# Nanobody mutations against an EfeO-type cupredoxin-like protein

An aspartate on a β-strand is the most distinctive residue of this site, where it draws a cluster of binder arginines next to a patch of phenylalanines. It belongs to an EfeO-type cupredoxin-like domain-containing protein from Lactobacillaceae, and the binder is a nanobody (VHH).

Target sequence, possibly one domain of the protein: MSEKNEQVVTVDGKYEPNVLTFNQGDEAVLTFNRTSESGCLDAVQSHDFGFQAKLPLNEKVSFDIPTDKAGEFEFACGMNMVKGKIIIK

Starting nanobody: EVQLVESGGGLVQPGGSLRLSCAASGFILREARMSWVRQAPGKGLEWIGRIQPGDALQYNPSLKSLVTISRDNSKNTLYLQMNSLRAEDTATYYCAREDYKTRKMEYWGQGTTVTVSS

Every structure here, like every gain, loss or tie, is computed rather than measured. Numbering is sequential along each chain and follows no antibody scheme.

The aspartate, target D64, forms salt bridges with binder R33 in CDR1, R50 in CDR2 and R103 in CDR3. Binder L57 and Y59 pair backbone to backbone with target Q52 and G50, while binder A56, Q58 and P61 cover the patch of target F49, F51 and F63. Each round makes one mutation in the incumbent, the best design so far, and is judged against it.

## Round 1: Q52S

Q52S, in CDR2, is predicted to be severely damaging. The binder's glutamine hydrogen-bonds to the backbone of target S62, and with serine the model finds no reliable binding arrangement. Serine is also polar, but is probably too short to reach that backbone.

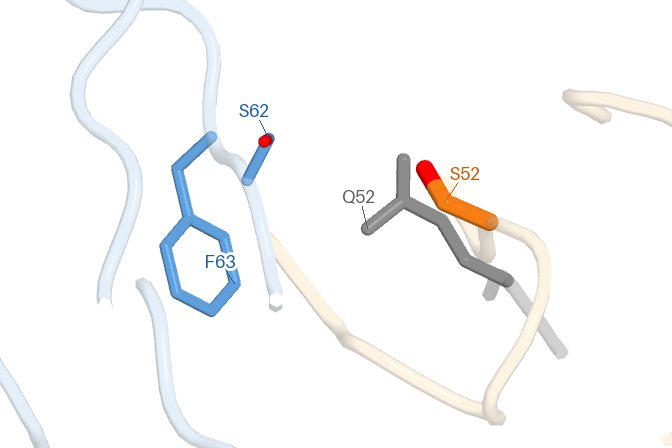
Q52S is shown beside target S62 and F63, with the old side chain in gray, the new one in orange and target residues in blue. These views use one predicted model apiece and draw its polar contacts as dashes; the description keeps to bonds found in a majority of the models.

## Round 2: G54L

The calculation favors G54L, in CDR2, and it is carried forward. Glycine makes no lasting contact with the target, whereas leucine rests against target P56. A proline ring offers a nonpolar surface, and covering it likely extends the interface.

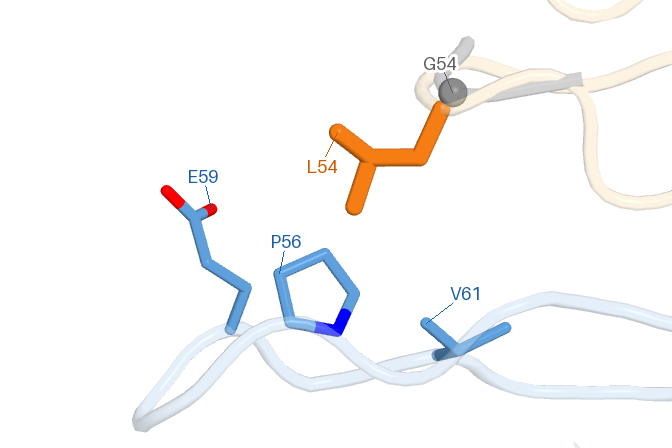
G54L is shown with target P56, E59 and V61.

## Round 3: L54F

With L54F the nanobody is less likely to bind, by the model, so L54 stays. Phenylalanine keeps the contact with target P56 and also reaches target E59. The extra contact brings no benefit, perhaps because a rigid ring fits less well than leucine or crowds a carboxylate that prefers water.

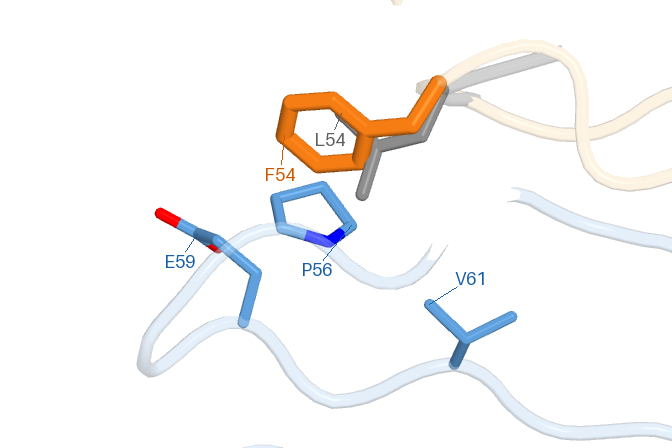
L54F is shown with target P56, E59 and V61.

## Round 4: Q58Y

Q58Y, in CDR2, is strongly disfavored by the calculation. The glutamine lies against target F51 and F63 and hydrogen-bonds to the backbone of target F49 and D64. The tyrosine variant cannot be placed with confidence, suggesting that a bulky ring cannot reproduce the amide's bonding geometry.

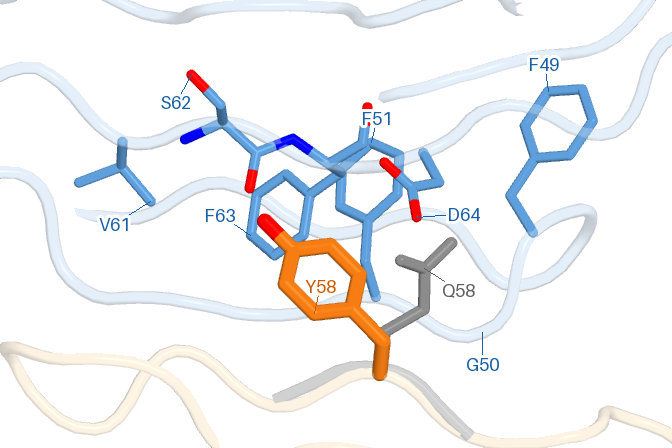
Q58Y is overlaid on the incumbent's pose, among target residues including F49, F51, F63 and D64.

## Round 5: Q58V

Q58V is predicted to be very harmful. Valine is shorter than glutamine and has no polar group to offer the backbone of target F49 and D64. No convincing complex emerges, so excess bulk is probably not the only way to upset this position.

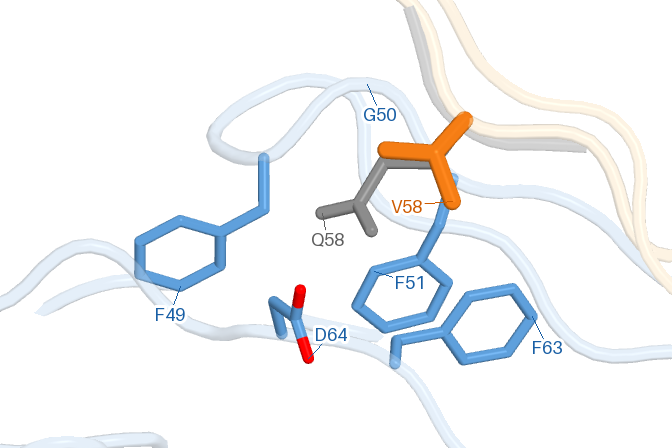
Q58V is overlaid on the incumbent's pose, with target F49, G50, F51, F63 and D64.

## Round 6: R103Y

By the model, R103Y in CDR3 makes binding far less likely. Arginine forms a salt bridge with target D64, while the tyrosine variant has no well-defined placement. The large neutral ring may be unable to present a suitable partner to the carboxylate.

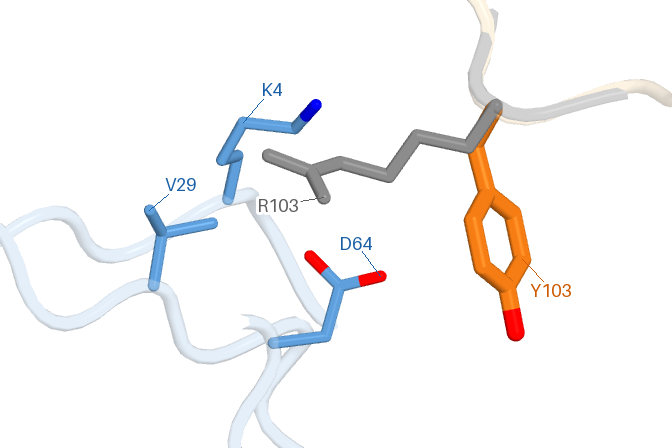
R103Y is overlaid on the incumbent's pose, with target K4, V29 and D64.

## Round 7: D55L

D55L, in CDR2, is predicted to be highly damaging. The aspartate only grazes target Q52, yet leucine leaves the model unsure how the chains meet. The contacts do not explain this, though the aspartate may help shape the CDR2 turn.

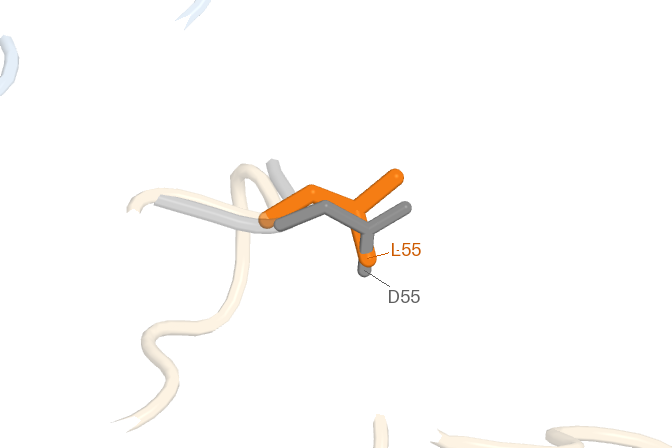
D55L is overlaid on the incumbent's pose, with no target residue near enough to draw.

## Round 8: Y100E

Y100E, in CDR3, is predicted to be advantageous and joins L54 in the incumbent. Neither tyrosine nor glutamate touches the target consistently. Any explanation is therefore indirect, such as a change in the shape or charge balance of a loop rich in basic residues.

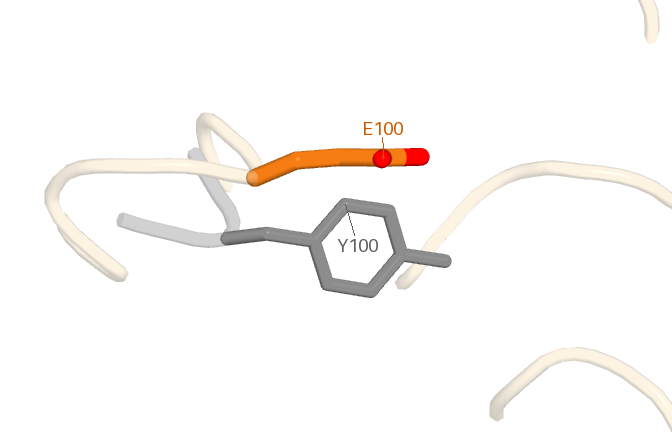
Y100E is shown with no target residue in drawing range.

## Round 9: R50L

The calculation heavily disfavors R50L, in CDR2. Arginine pairs with the charge of target D64, whereas the shorter, neutral leucine makes no stable contact. Binder R33 and R103 apparently cannot make up for the lost salt bridge.

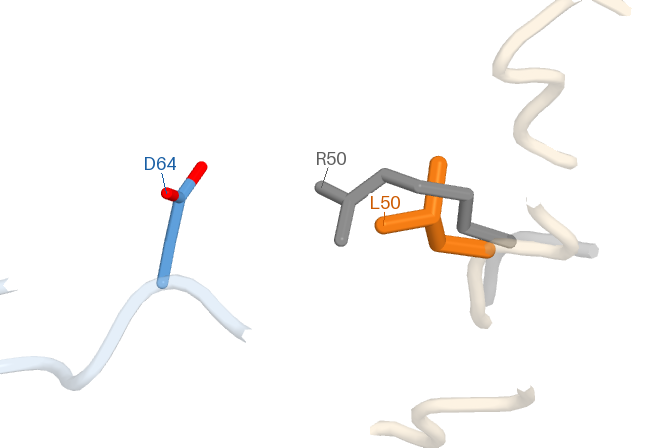
R50L is shown with target D64.

## Round 10: Q58L

Q58L leaves the nanobody much less likely to bind, by the model. Leucine is close to glutamine in size and might suit target F51 and F63, but it yields no dependable complex. This points to the amide's hydrogen bonds with the target backbone as the missing ingredient.

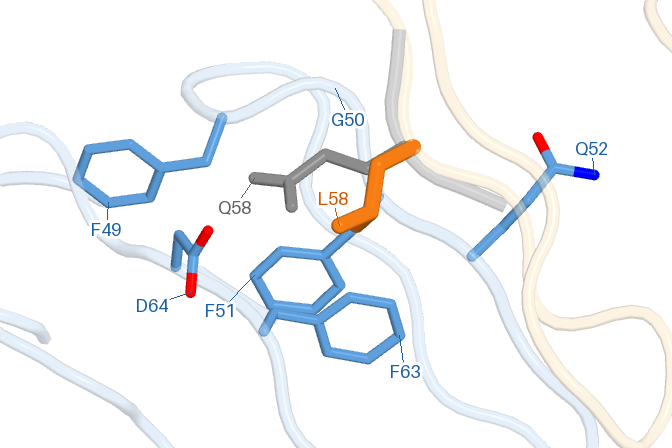
Q58L is overlaid on the incumbent's pose, among target residues including F49, F51, F63 and D64.

## Round 11: I28T

I28T, in CDR1, is predicted to be harmless but no better, so the incumbent keeps I28. Neither residue holds a contact with the target, which may be why a smaller, more polar side chain matters so little.

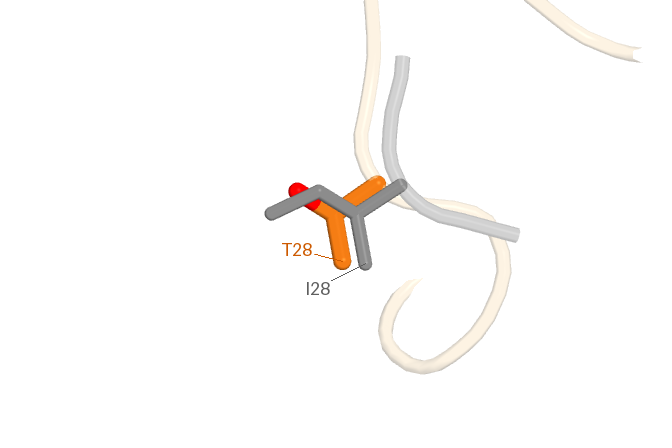
I28T is shown with no target residue near enough to draw.

## Round 12: A56M

A56M, in CDR2, is predicted to do serious harm. Alanine's methyl group sits against target F63, and with methionine the model cannot settle on a binding mode. The longer chain probably lacks room and could pry apart the adjacent backbone pairing.

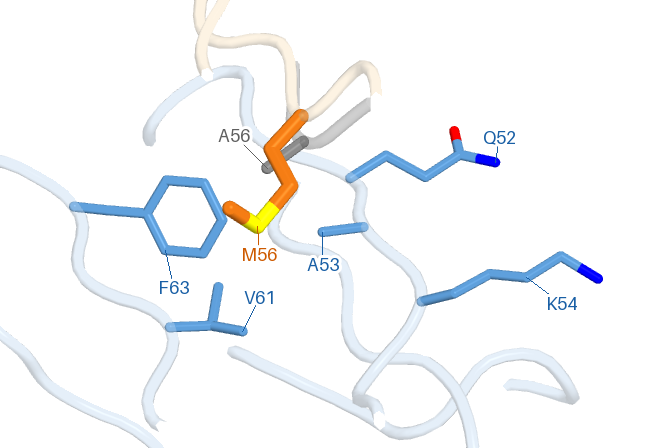
A56M is shown with target Q52, A53, K54, V61 and F63.

## Round 13: Q58I

The calculation strongly disfavors Q58I. Isoleucine's side chain cannot replace the hydrogen bonds to the backbone of target F49 and D64, and the variant's placement is uncertain. Like tyrosine, valine and leucine, it lacks the amide that this position seems to need.

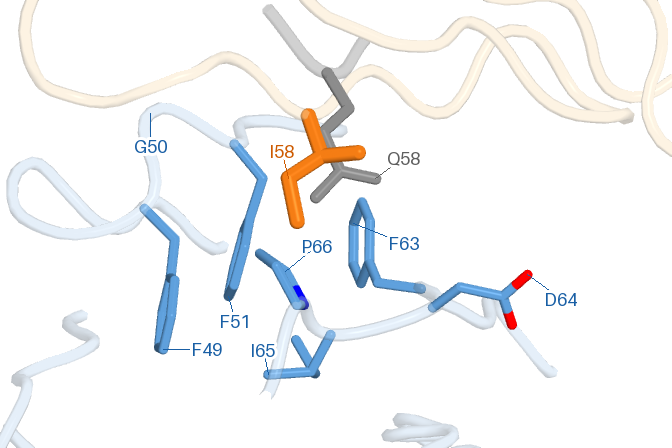
Q58I is shown among target residues including F49, F51, F63 and D64.

## Round 14: A56N

With A56N, binding becomes far less likely, by the model. A polar amide replaces the methyl group that meets target F63, and no trustworthy complex results. Asparagine and methionine differ in polarity but are both larger than alanine, so limited space is the simplest inference.

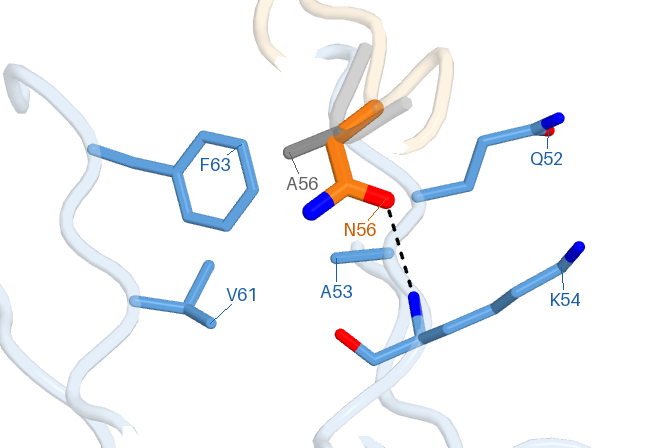
A56N is shown with target Q52, A53, K54, V61 and F63.

## Round 15: Y59L

Y59L, in CDR2, is predicted to be tolerated, with no gain, and is not kept. Leucine preserves the backbone hydrogen bond to target G50, as expected of a bond that uses no side-chain atoms. Elsewhere, binder K64 picks up a hydrogen bond to target H47, without a net benefit.

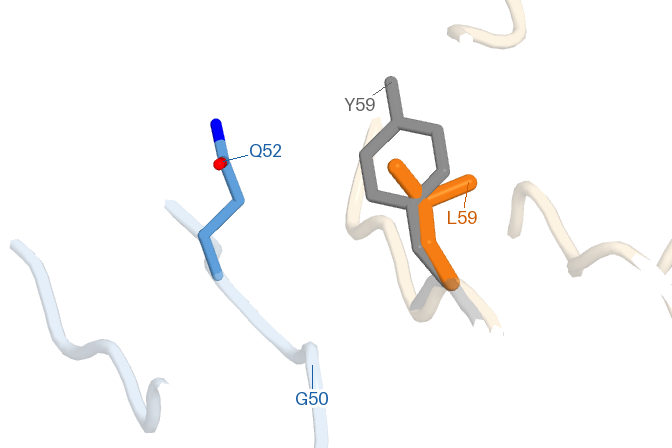
Y59L is shown with target G50 and Q52.

## Round 16: E100F

E100F is predicted to be harmful, and E100 remains. Neither residue engages the target steadily, and the added contact between binder R103 and target D64 does not explain the decline. Glutamate outranks both tyrosine and phenylalanine, hinting that the loop prefers a charged residue to an aromatic one here.

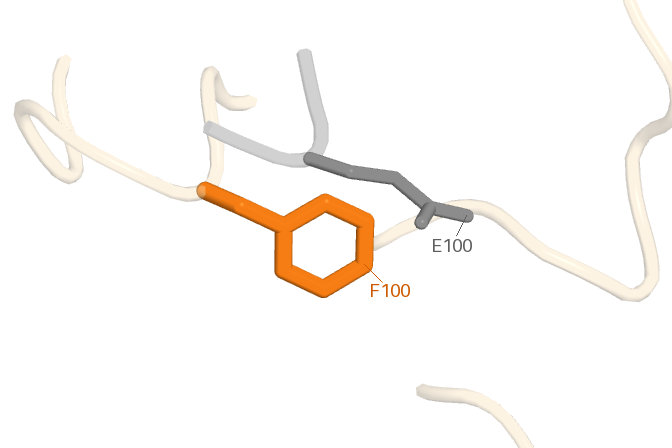
E100F is shown with no target residue in drawing range.

## Round 17: M105P

M105P, in CDR3, is predicted to be helpful and enters the incumbent. Neither methionine nor proline has a persistent target contact, but binder R103 now also leans on target V29. Proline restricts the backbone and may hold the loop so that the arginine sits more snugly.

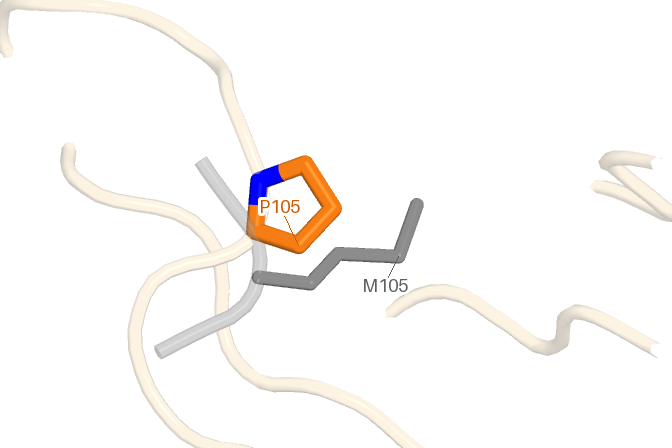
M105P is shown with no target residue near enough to draw.

## Round 18: R103H

R103H leaves binding about as likely as before, by the model, so R103 stays. Arginine touches target V29 and D64 and forms a salt bridge with the latter. Histidine instead lies against target K4 and D64 and hydrogen-bonds to the aspartate. A well-placed hydrogen bond may thus substitute for the salt bridge. Tyrosine perhaps lacks that geometry, although it is tested in a design without E100 and P105.

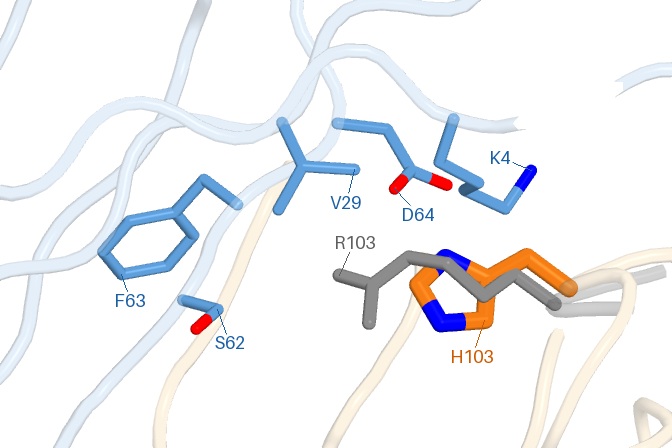
R103H is shown with target K4, V29, S62, F63 and D64.

## Round 19: E106D

The calculation is indifferent to E106D, in CDR3, and the incumbent stands. The mutation shortens the side chain while keeping its charge, and neither version makes regular contact with the target.

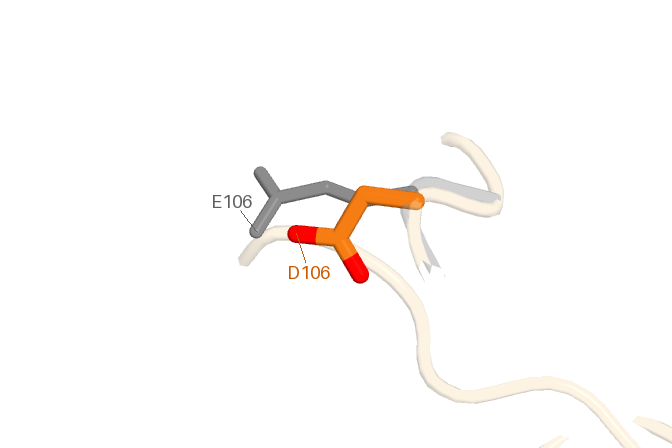
E106D is shown with no target residue in drawing range.

## G54L, Y100E and M105P together

The best design carries G54L, Y100E and M105P. By the model, it is far more likely to bind than the starting nanobody, and its interface is predicted with confidence.

Final nanobody: EVQLVESGGGLVQPGGSLRLSCAASGFILREARMSWVRQAPGKGLEWIGRIQPLDALQYNPSLKSLVTISRDNSKNTLYLQMNSLRAEDTATYYCAREDEKTRKPEYWGQGTTVTVSS

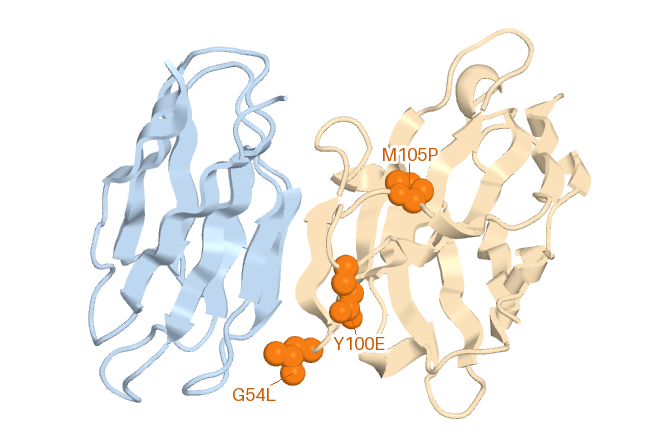
The whole final complex is shown with the target in pale blue, the binder in pale orange and the side chains from G54L, Y100E and M105P as orange spheres.

## What the target wants from a binder

The predictions favor a binder that surrounds target D64 with positive charge or hydrogen-bond donors. In the binder, that means arginine at 50 and arginine or histidine at 103. Binder R33 shares this role, though no mutation tests it.

They also favor a CDR2 that pairs with the target strand through the backbone of binder positions 57 and 59, with glutamines at 52 and 58 reaching the target backbone. Binder position 56 does best as a small alanine against target F63, and position 54 as leucine against target P56. In CDR3, E100 and P105 appear to help indirectly.

The binder changes to avoid, by these predictions, are shortening Q52, enlarging A56, putting a nonpolar or aromatic residue at 58, replacing R50 or D55 with leucine, and placing phenylalanine at 54 or 100 or tyrosine at 103.